The target is a DUF4426 domain-containing protein, and the sequence here may cover just one domain of it. The binding site spans a face of beta strands and the neighboring helices and loops, mixing hydrophobic patches with polar and charged side chains.

Target sequence: MLKIKQYYQVLFIASLFCFSQTGMAAQFQDFDNLEVHYIALPSTFLQPDIAKKYNIKRSQYNGLINISVLDKRNNNKSLSASLSGSGKNLLGQSEALKFQEIKEGDSIYYIADYPFLNEEIVNFNIIIKTSNKTNVLKFQHKFYIE

The binder is a 69-residue minibinder with two helices joined by a loop.

Starting sequence: SEREREIKRLKDIAEFYHQQLQAIRVKMERVAKAQGKPHPDPGFYLGKLAAKTAKELQRVLRRLEKAEQ

In silico complex, binder last:
């Protein structure tokens, strides 16, 4: 009884500690003068009205990729960019990303959907073009169906 | 066993949602700072996405708690 309770207390404290340390790791990459943030979530987390407006199917089998491009030389303000790219699973199957721009006040976001299978690991390769500069964002993401 | 696989699956999902939630919060802080604001705006696109992600994380943690009983 006491050993079990102490075990859970240690696990809880360790979970909070690891959670805090992992949570301080941001999902962005630096490209000289840009800071590019990337987020991947189920499309069902997107508000229904926004999904409808941007023609994104909200489905447990459809993911949402969100990219933000910040200009480090201009106080990290959002910067318009041309985004293209693909996701490739571990079997080498590839699907193109179609990005759409969301402007909200001074903020600019780029969203694309990506259909996935449960526990599928996807390597994303995203080309970001700004003015006269091209950068390539690469990241891996594992999707889950609840 | 199926129970052990489900527990591991729920832990992985919880870690995934938490990681994305923190990424959204970092982005919101960058936006607030760039606009000269002391705090992020929770009522806009990112704020609503963060709120939904937090709610789904809580739901998964509750399912995990039940699965471990």
């Amino acid at each position: 009884m006491l050993k079990i309770k102490q075990y859970y207390q240690v696990l809880f404290i360790a979970s909070l500690f690891c959670f805090s340390q992992t949570g301080m790791a941001a999902q962005f990459q630096d490209f000289d003068n840009l800071e590019v943030h990337y987020i991947a979530l189920p499309s069902t987390f997107l508000q229904p009205d926004i999904a409808k407006k941007y023609n994104i199917k909200r489905s447990q089998y459809n993911g949402l990729i969100n990219i933000s491009v910040l200009d480090k030389r201009n106080n990290n303000k959002s910067l318009s960019a041309s985004l293209s790219g693909s996701g490739k699973n571990l079997l080498g199957q590839s699907e193109a990303l179609k990005f759409q721009e969301i402007k909200e006040g001074d903020s600019i976001y780029y969203i694309a959907d990506y259909p996935f299978l449960n526990e599928e690991i996807v390597n994303f390769n995203i080309i970001i073009k700004t003015s006269n500069k091209t950068n390539v964002l690469k990241f891996q993401h594992k999707f889950y169906i609840e | 066993s199926e129970r052990e696989r489900e527990i591991k699956r729920l832990k992985d999902i919880a870690e995934f949602y938490h990681q994305q939630l923190q990424a959204i919060r970092v982005k919101m802080e960058r936006v607030a700072k760039a606009q000269g604001k002391p705090h992020p705006d929770p009522g806009f696109y990112l704020g609503k996405l963060a709120a939904k992600t937090a709610k789904e994380l809580q739901r998964v943690l509750r399912r995990l708690e039940k699965a471990e009983q």

Everything below is computed rather than measured: the complexes are predicted structures, and effects on binding are judged from their modelled interfaces. Each round mutates the incumbent, the best binder so far.

## Round 1: E56D

Binder E56, in helix 2, rests against target F45, close to the like charge of target E146. The E56D variant is predicted to bind far less tightly than the starting design, which stays the incumbent. It cannot be placed reliably on the target. Perhaps the shorter aspartate loses the packing while keeping the repulsion.

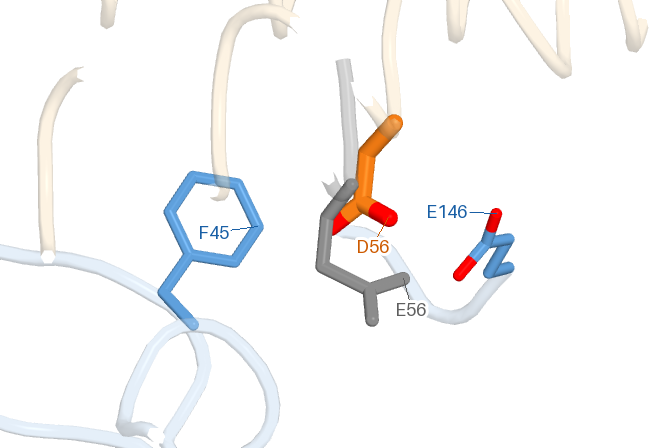
E56D beside target F45 and E146, with the old side chain gray, the new one orange and target residues blue. The close-ups each come from a single predicted structure, whose polar contacts are dashed; the text follows the consensus of the predictions, so the two can differ.

## Round 2: F16N

Binder F16, in helix 1, lies against target A40, P42, H141 and Y144. The short version for F16N: likely much better binding, and a new incumbent. N16 hydrogen-bonds to the backbone of target K142. Binder Q20 also reaches target H141, while binder F44 moves its packing from target E104 to Q47 and I50. A small amide may suit this exposed backbone better than a bulky ring, letting the binder settle.

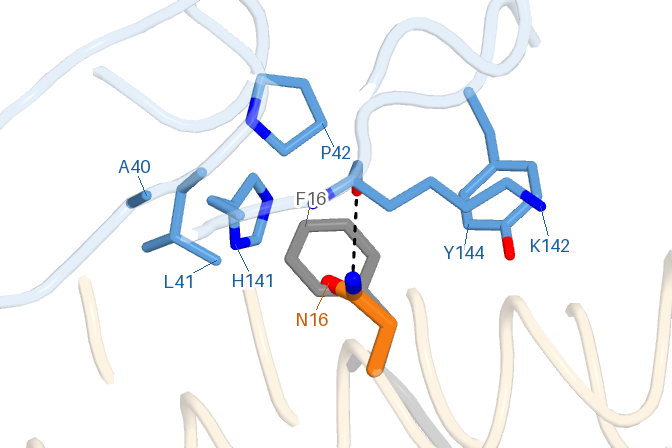
F16N among target A40, P42, H141, K142 and Y144.

## Round 3: R59K

Binder R59, in helix 2, forms a salt bridge with target E146. With R59K, the binder is expected to hold much more loosely, and no dependable pose emerges. Since the charge is unchanged, arginine's reach or its forked hydrogen-bonding group may be what matters.

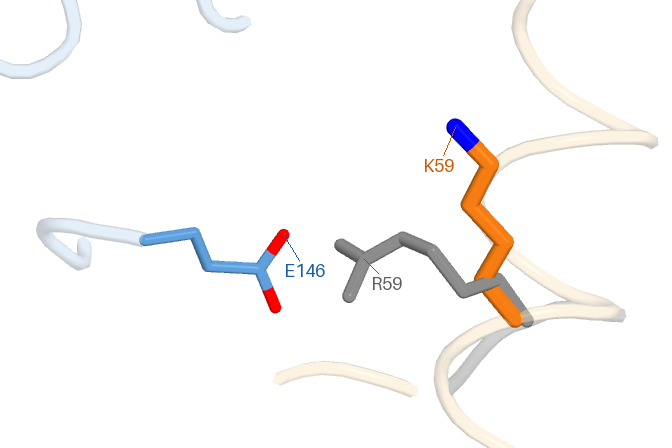
R59K overlaid on the earlier pose, beside target E146.

## Round 4: D12Q

Binder D12, in helix 1, touches target Y144. The predicted effect of D12Q is strongly unfavorable. The binder's placement becomes uncertain, so contacts cannot tell us whether the lost charge or the added length is responsible.

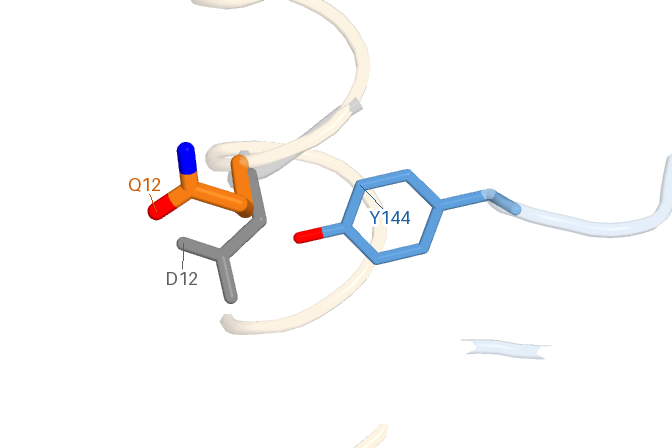
D12Q overlaid on the earlier pose, near target Y144.

## Round 5: I13V+A34E+R63K

In helix 1, binder I13 contacts target Y144 and E146, and binder A34 meets target K77. In helix 2, binder R63 grazes target E146. Carrying I13V+A34E+R63K, the modelled complex appears far less stable than the incumbent. Glutamate beside a lysine looks attractive on paper, but there is no trustworthy pose to check, and no single mutation can be blamed.

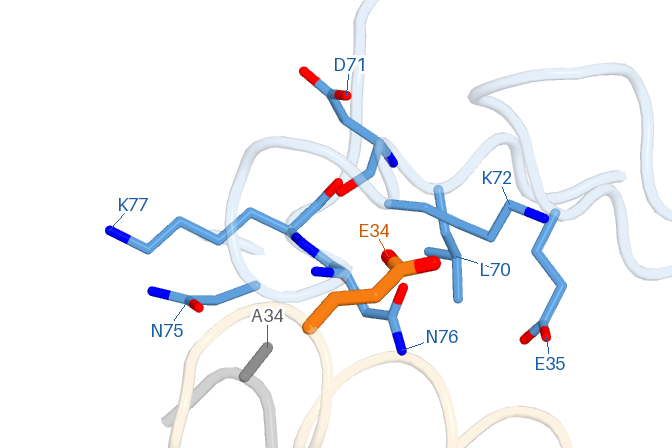
A34E overlaid on the earlier pose, near target E35, N76 and K77.

## Round 6: R59F

R59F puts an aromatic ring in place of the arginine that pairs with target E146. The thing to know is that it greatly weakens the predicted interaction. F59 finds no lasting contact, the binder shifts, and binder R30 stops packing against target E35, although binder N16 gains target Y144. As with lysine, losing arginine's particular salt bridge is a plausible cause.

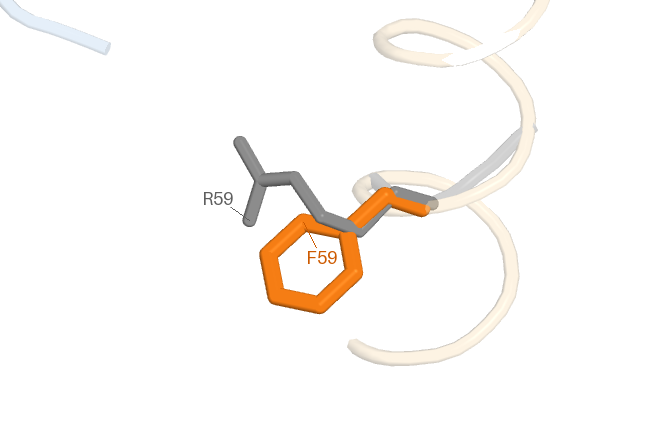
R59F with the old binder overlaid on the new pose and no target residue close enough to draw.

## Round 7: Q19S+G43K+K52N

Binder Q19 hydrogen-bonds to target Q27, G43 in the binder's loop brushes target E104, and binder K52 leans on target F45. The Q19S+G43K+K52N variant is predicted to bind about as tightly as the incumbent, which stays. S19 only skims target A25 and Q27, and K43 has no stable partner. N52 keeps the packing on target F45 and hydrogen-bonds to its backbone, so gains and losses may cancel.

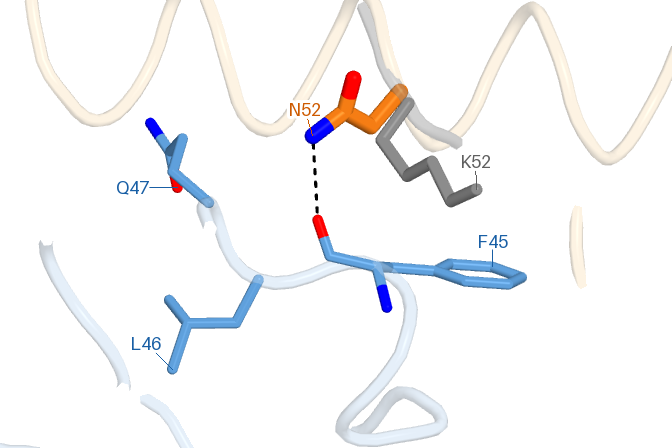
K52N near target F45, L46 and Q47, with the old binder overlaid on the new pose.

## Round 8: R9K+Y17E+L46F

Binder R9 hydrogen-bonds to the backbone of target I145. Binder Y17 sits against target P42, F45 and E146, hydrogen-bonding to the last, and binder L46 touches target Y109. In short, R9K+Y17E+L46F likely binds much worse, with no reliable pose. Swapping an aromatic ring for a negative charge beside target E146 is one suspect, though it is not tested alone.

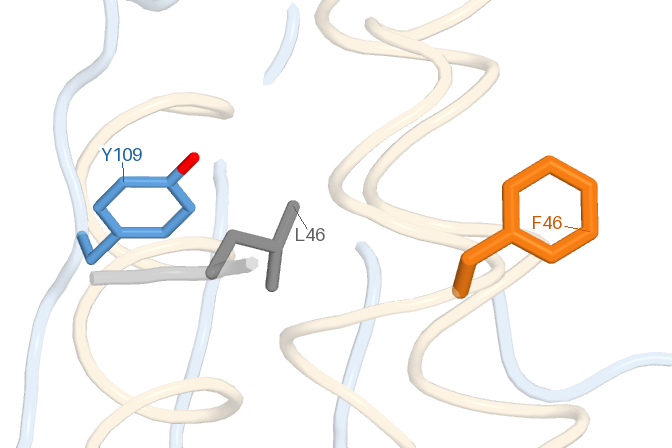
L46F overlaid on the earlier pose, beside target Y109.

## Round 9: Y17V+Q20T+K27H

Along helix 1, Y17 contacts target P42, F45 and E146. Binder Q20 hydrogen-bonds to target Q27 and the A40 backbone amid further packing, and binder K27 lies across target H37, S68 and Y109. With Y17V+Q20T+K27H, the binder is expected to hold far more loosely.

In a shifted pose, V17 retains only target F45 and T20 only target L41, while H27 gains a hydrogen bond to target S68. The shorter residues at 17 and 20 probably give up more than that bond repays.

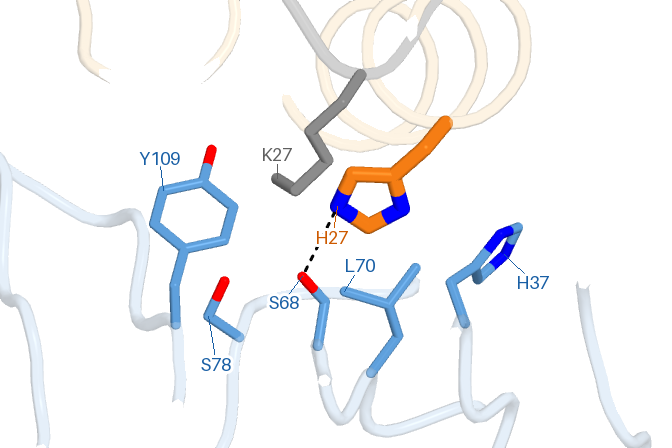
K27H among target H37, S68, L70, S78 and Y109.

## Round 10: I24L+G43H+R59T

Binder I24, in helix 1, rests on target I39, binder G43 grazes target E104, and binder R59 pairs with target E146. The computed effect of I24L+G43H+R59T is strongly unfavorable, with no convincing placement. Replacing R59 is costly by itself in earlier rounds, but the other mutations may contribute.

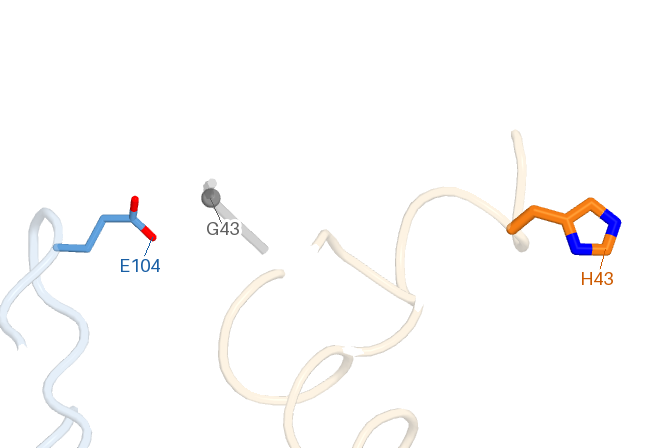
G43H overlaid on the earlier pose, near target E104.

## Round 11: I24W+R30V+A34Y

Binder I24 and A34 touch target I39 and K77 respectively. Between them, R30 forms a salt bridge with target E35 and contacts target L70. Carrying I24W+R30V+A34Y, the modelled complex appears much less stable than the incumbent. The large rings may crowd the interface, although the pose is too uncertain to show it.

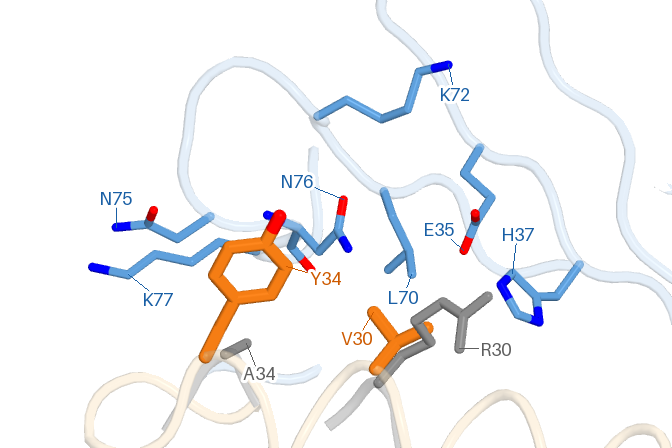
R30V and A34Y overlaid on the earlier pose, near target E35, L70 and K77.

## Round 12: I13L+V31Y+T53M

Binder I13 meets target Y144 and E146, binder V31 skims target S107 and Y109, and binder T53 sits against target F45. I13L+V31Y+T53M is predicted to weaken the interaction sharply. No clear binding mode remains, so contacts do not explain the loss.

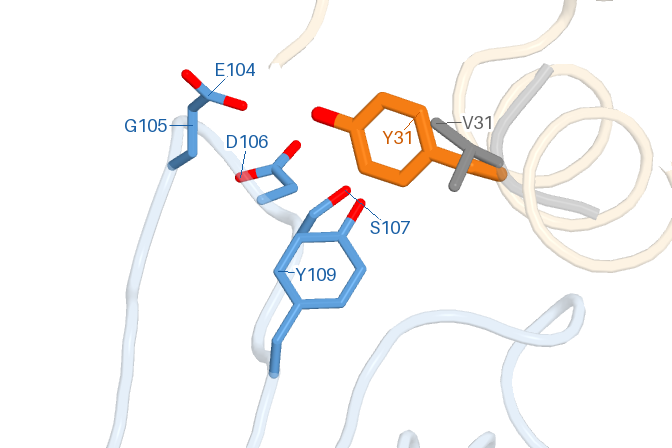
V31Y overlaid on the earlier pose, near target E104, S107 and Y109.

## Round 13: I24Y

Here binder I24, which contacts target I39, changes alone. The I24Y variant is predicted to bind far less tightly than the incumbent. Y24 reaches both I39 and L41 on the target, but binder N16 loses its bond to target K142, and binder Q20 loses its bond to target Q27 and its packing on target A40. The extra bulk seems to pry its neighbors out of position.

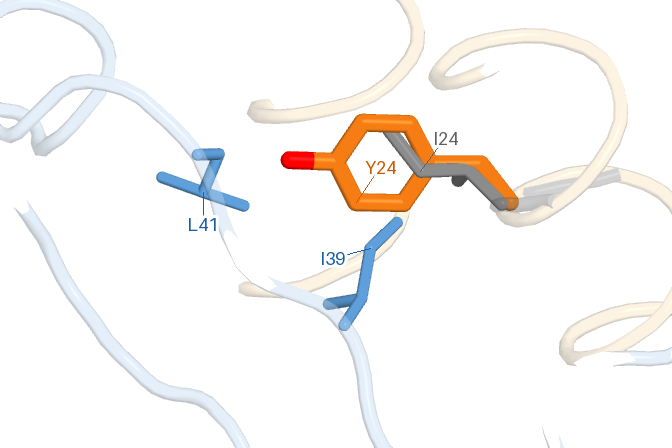
I24Y beside target I39 and L41, with the old binder overlaid on the new pose.

## Round 14: V26A+R30K+K48G

Binder V26 touches target F28, binder R30 engages target E35 and L70, and binder K48 lies against target Q47. The short version for V26A+R30K+K48G: likely much worse binding. The binder shifts, and none of the new residues keeps a steady contact. The combined loss of packing may be responsible, and glycine could also loosen helix 2.

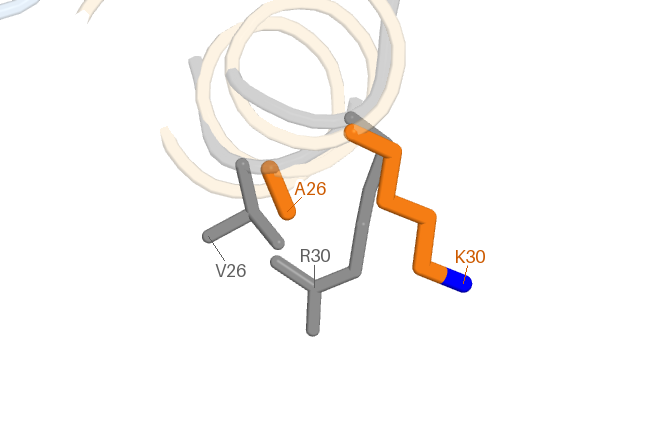
R30K and V26A with the old binder overlaid on the new pose and no target residue close enough to draw.

## Round 15: Y45Q

Binder Y45, at the start of helix 2, nestles among target L46, I50, N66, I102 and Y109. It hydrogen-bonds to target N66 and, through its backbone, to target E104. With Y45Q, the binder is expected to hold much more loosely and has no dependable pose. Glutamine can hydrogen-bond, but probably cannot fill this largely hydrophobic pocket as a ring does.

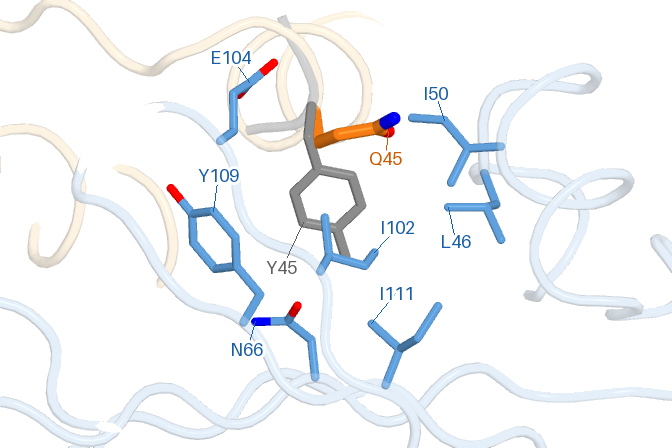
Y45Q overlaid on the earlier pose, among target L46, I50, N66, I102 and Y109.

## Round 16: K27L+R30E+F44T

Binder K27 contacts target H37, S68 and Y109, and binder R30 pairs with target E35. In the binder's loop, F44 touches target Q47 and I50 and makes a backbone hydrogen bond to target E104. The predicted effect of K27L+R30E+F44T is favorable, and these mutations join F16N in the incumbent.

L27 stays against target H37 and S68, and T44 rests on target E104. E30 keeps target L70 and hydrogen-bonds to target N76, despite the like charge of target E35. Binder Y45 adds a backbone hydrogen bond to target Q47. The new bonds may outweigh the lost salt bridge, but credit belongs to the set.

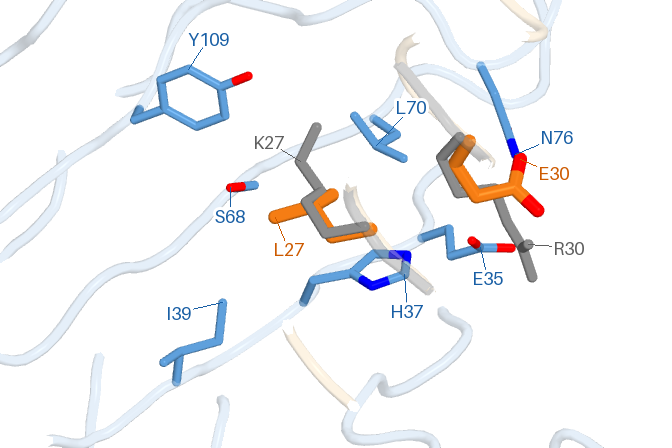
K27L and R30E near target E35, H37, S68, L70 and N76, with the old binder overlaid on the new pose.

## Round 17: H18Y

Binder H18, in helix 1, touches target S15. Carrying H18Y, the modelled complex appears about as stable as the incumbent, so histidine stays. Y18 makes no persistent contact, which suggests this position contributes little.

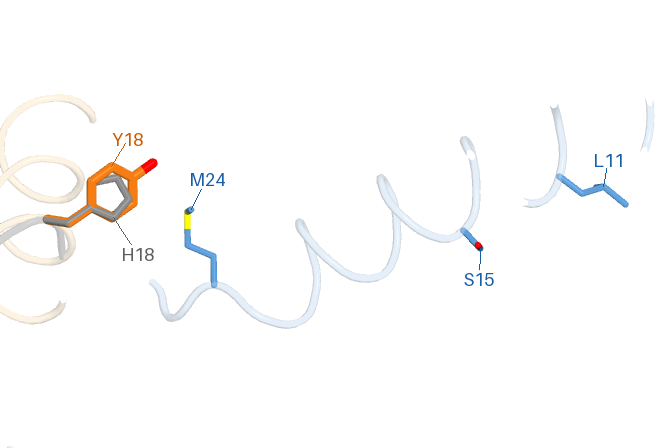
H18Y near target L11, S15 and M24.

## Round 18: K52E

Binder K52 leans on target F45, and K52E reverses its charge. The mutation leaves the predicted interaction essentially alone and is not carried forward. E52 still lies against the ring, as asparagine does in round 7, so packing seems more relevant here than charge.

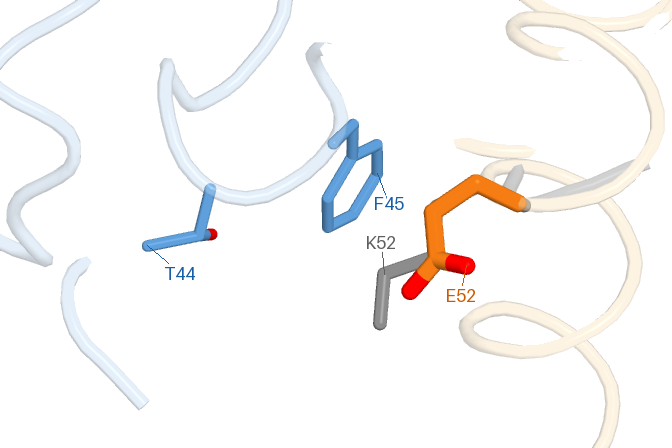
K52E beside target T44 and F45.

## What the predictions favor

The best design is F16N+K27L+R30E+F44T, predicted to bind far better than the start, with a confidently modelled interface.

Final sequence: SEREREIKRLKDIAENYHQQLQAIRVLMEEVAKAQGKPHPDPGTYLGKLAAKTAKELQRVLRRLEKAEQ

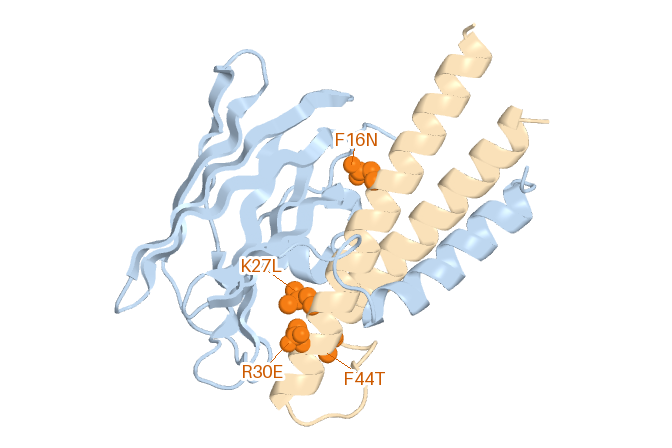
The final complex, with the target pale blue, the binder pale orange and side chains that differ from the start as orange spheres.

On helix 1, the predictions favor amides that reach the target's backbone: N16 for target K142 and Q20 for target A40. They also favor a compact hydrophobic I24 on target I39, and aspartate over glutamine at binder position 12. On helix 2, they favor aromatic Y45 in the pocket around target N66, glutamate over aspartate at 56 beside target F45, and arginine at 59 for target E146. Binder Y17, L49 and T53 also surround target F45, though none is tested alone.

Binder L27, E30 and T44 are favored as a group, while positions 18 and 52 tolerate the changes tried. The predictions argue against bulky rings at binder positions 16 and 24, against removing the ring at 45, and against assuming that a swap is safe because it preserves charge.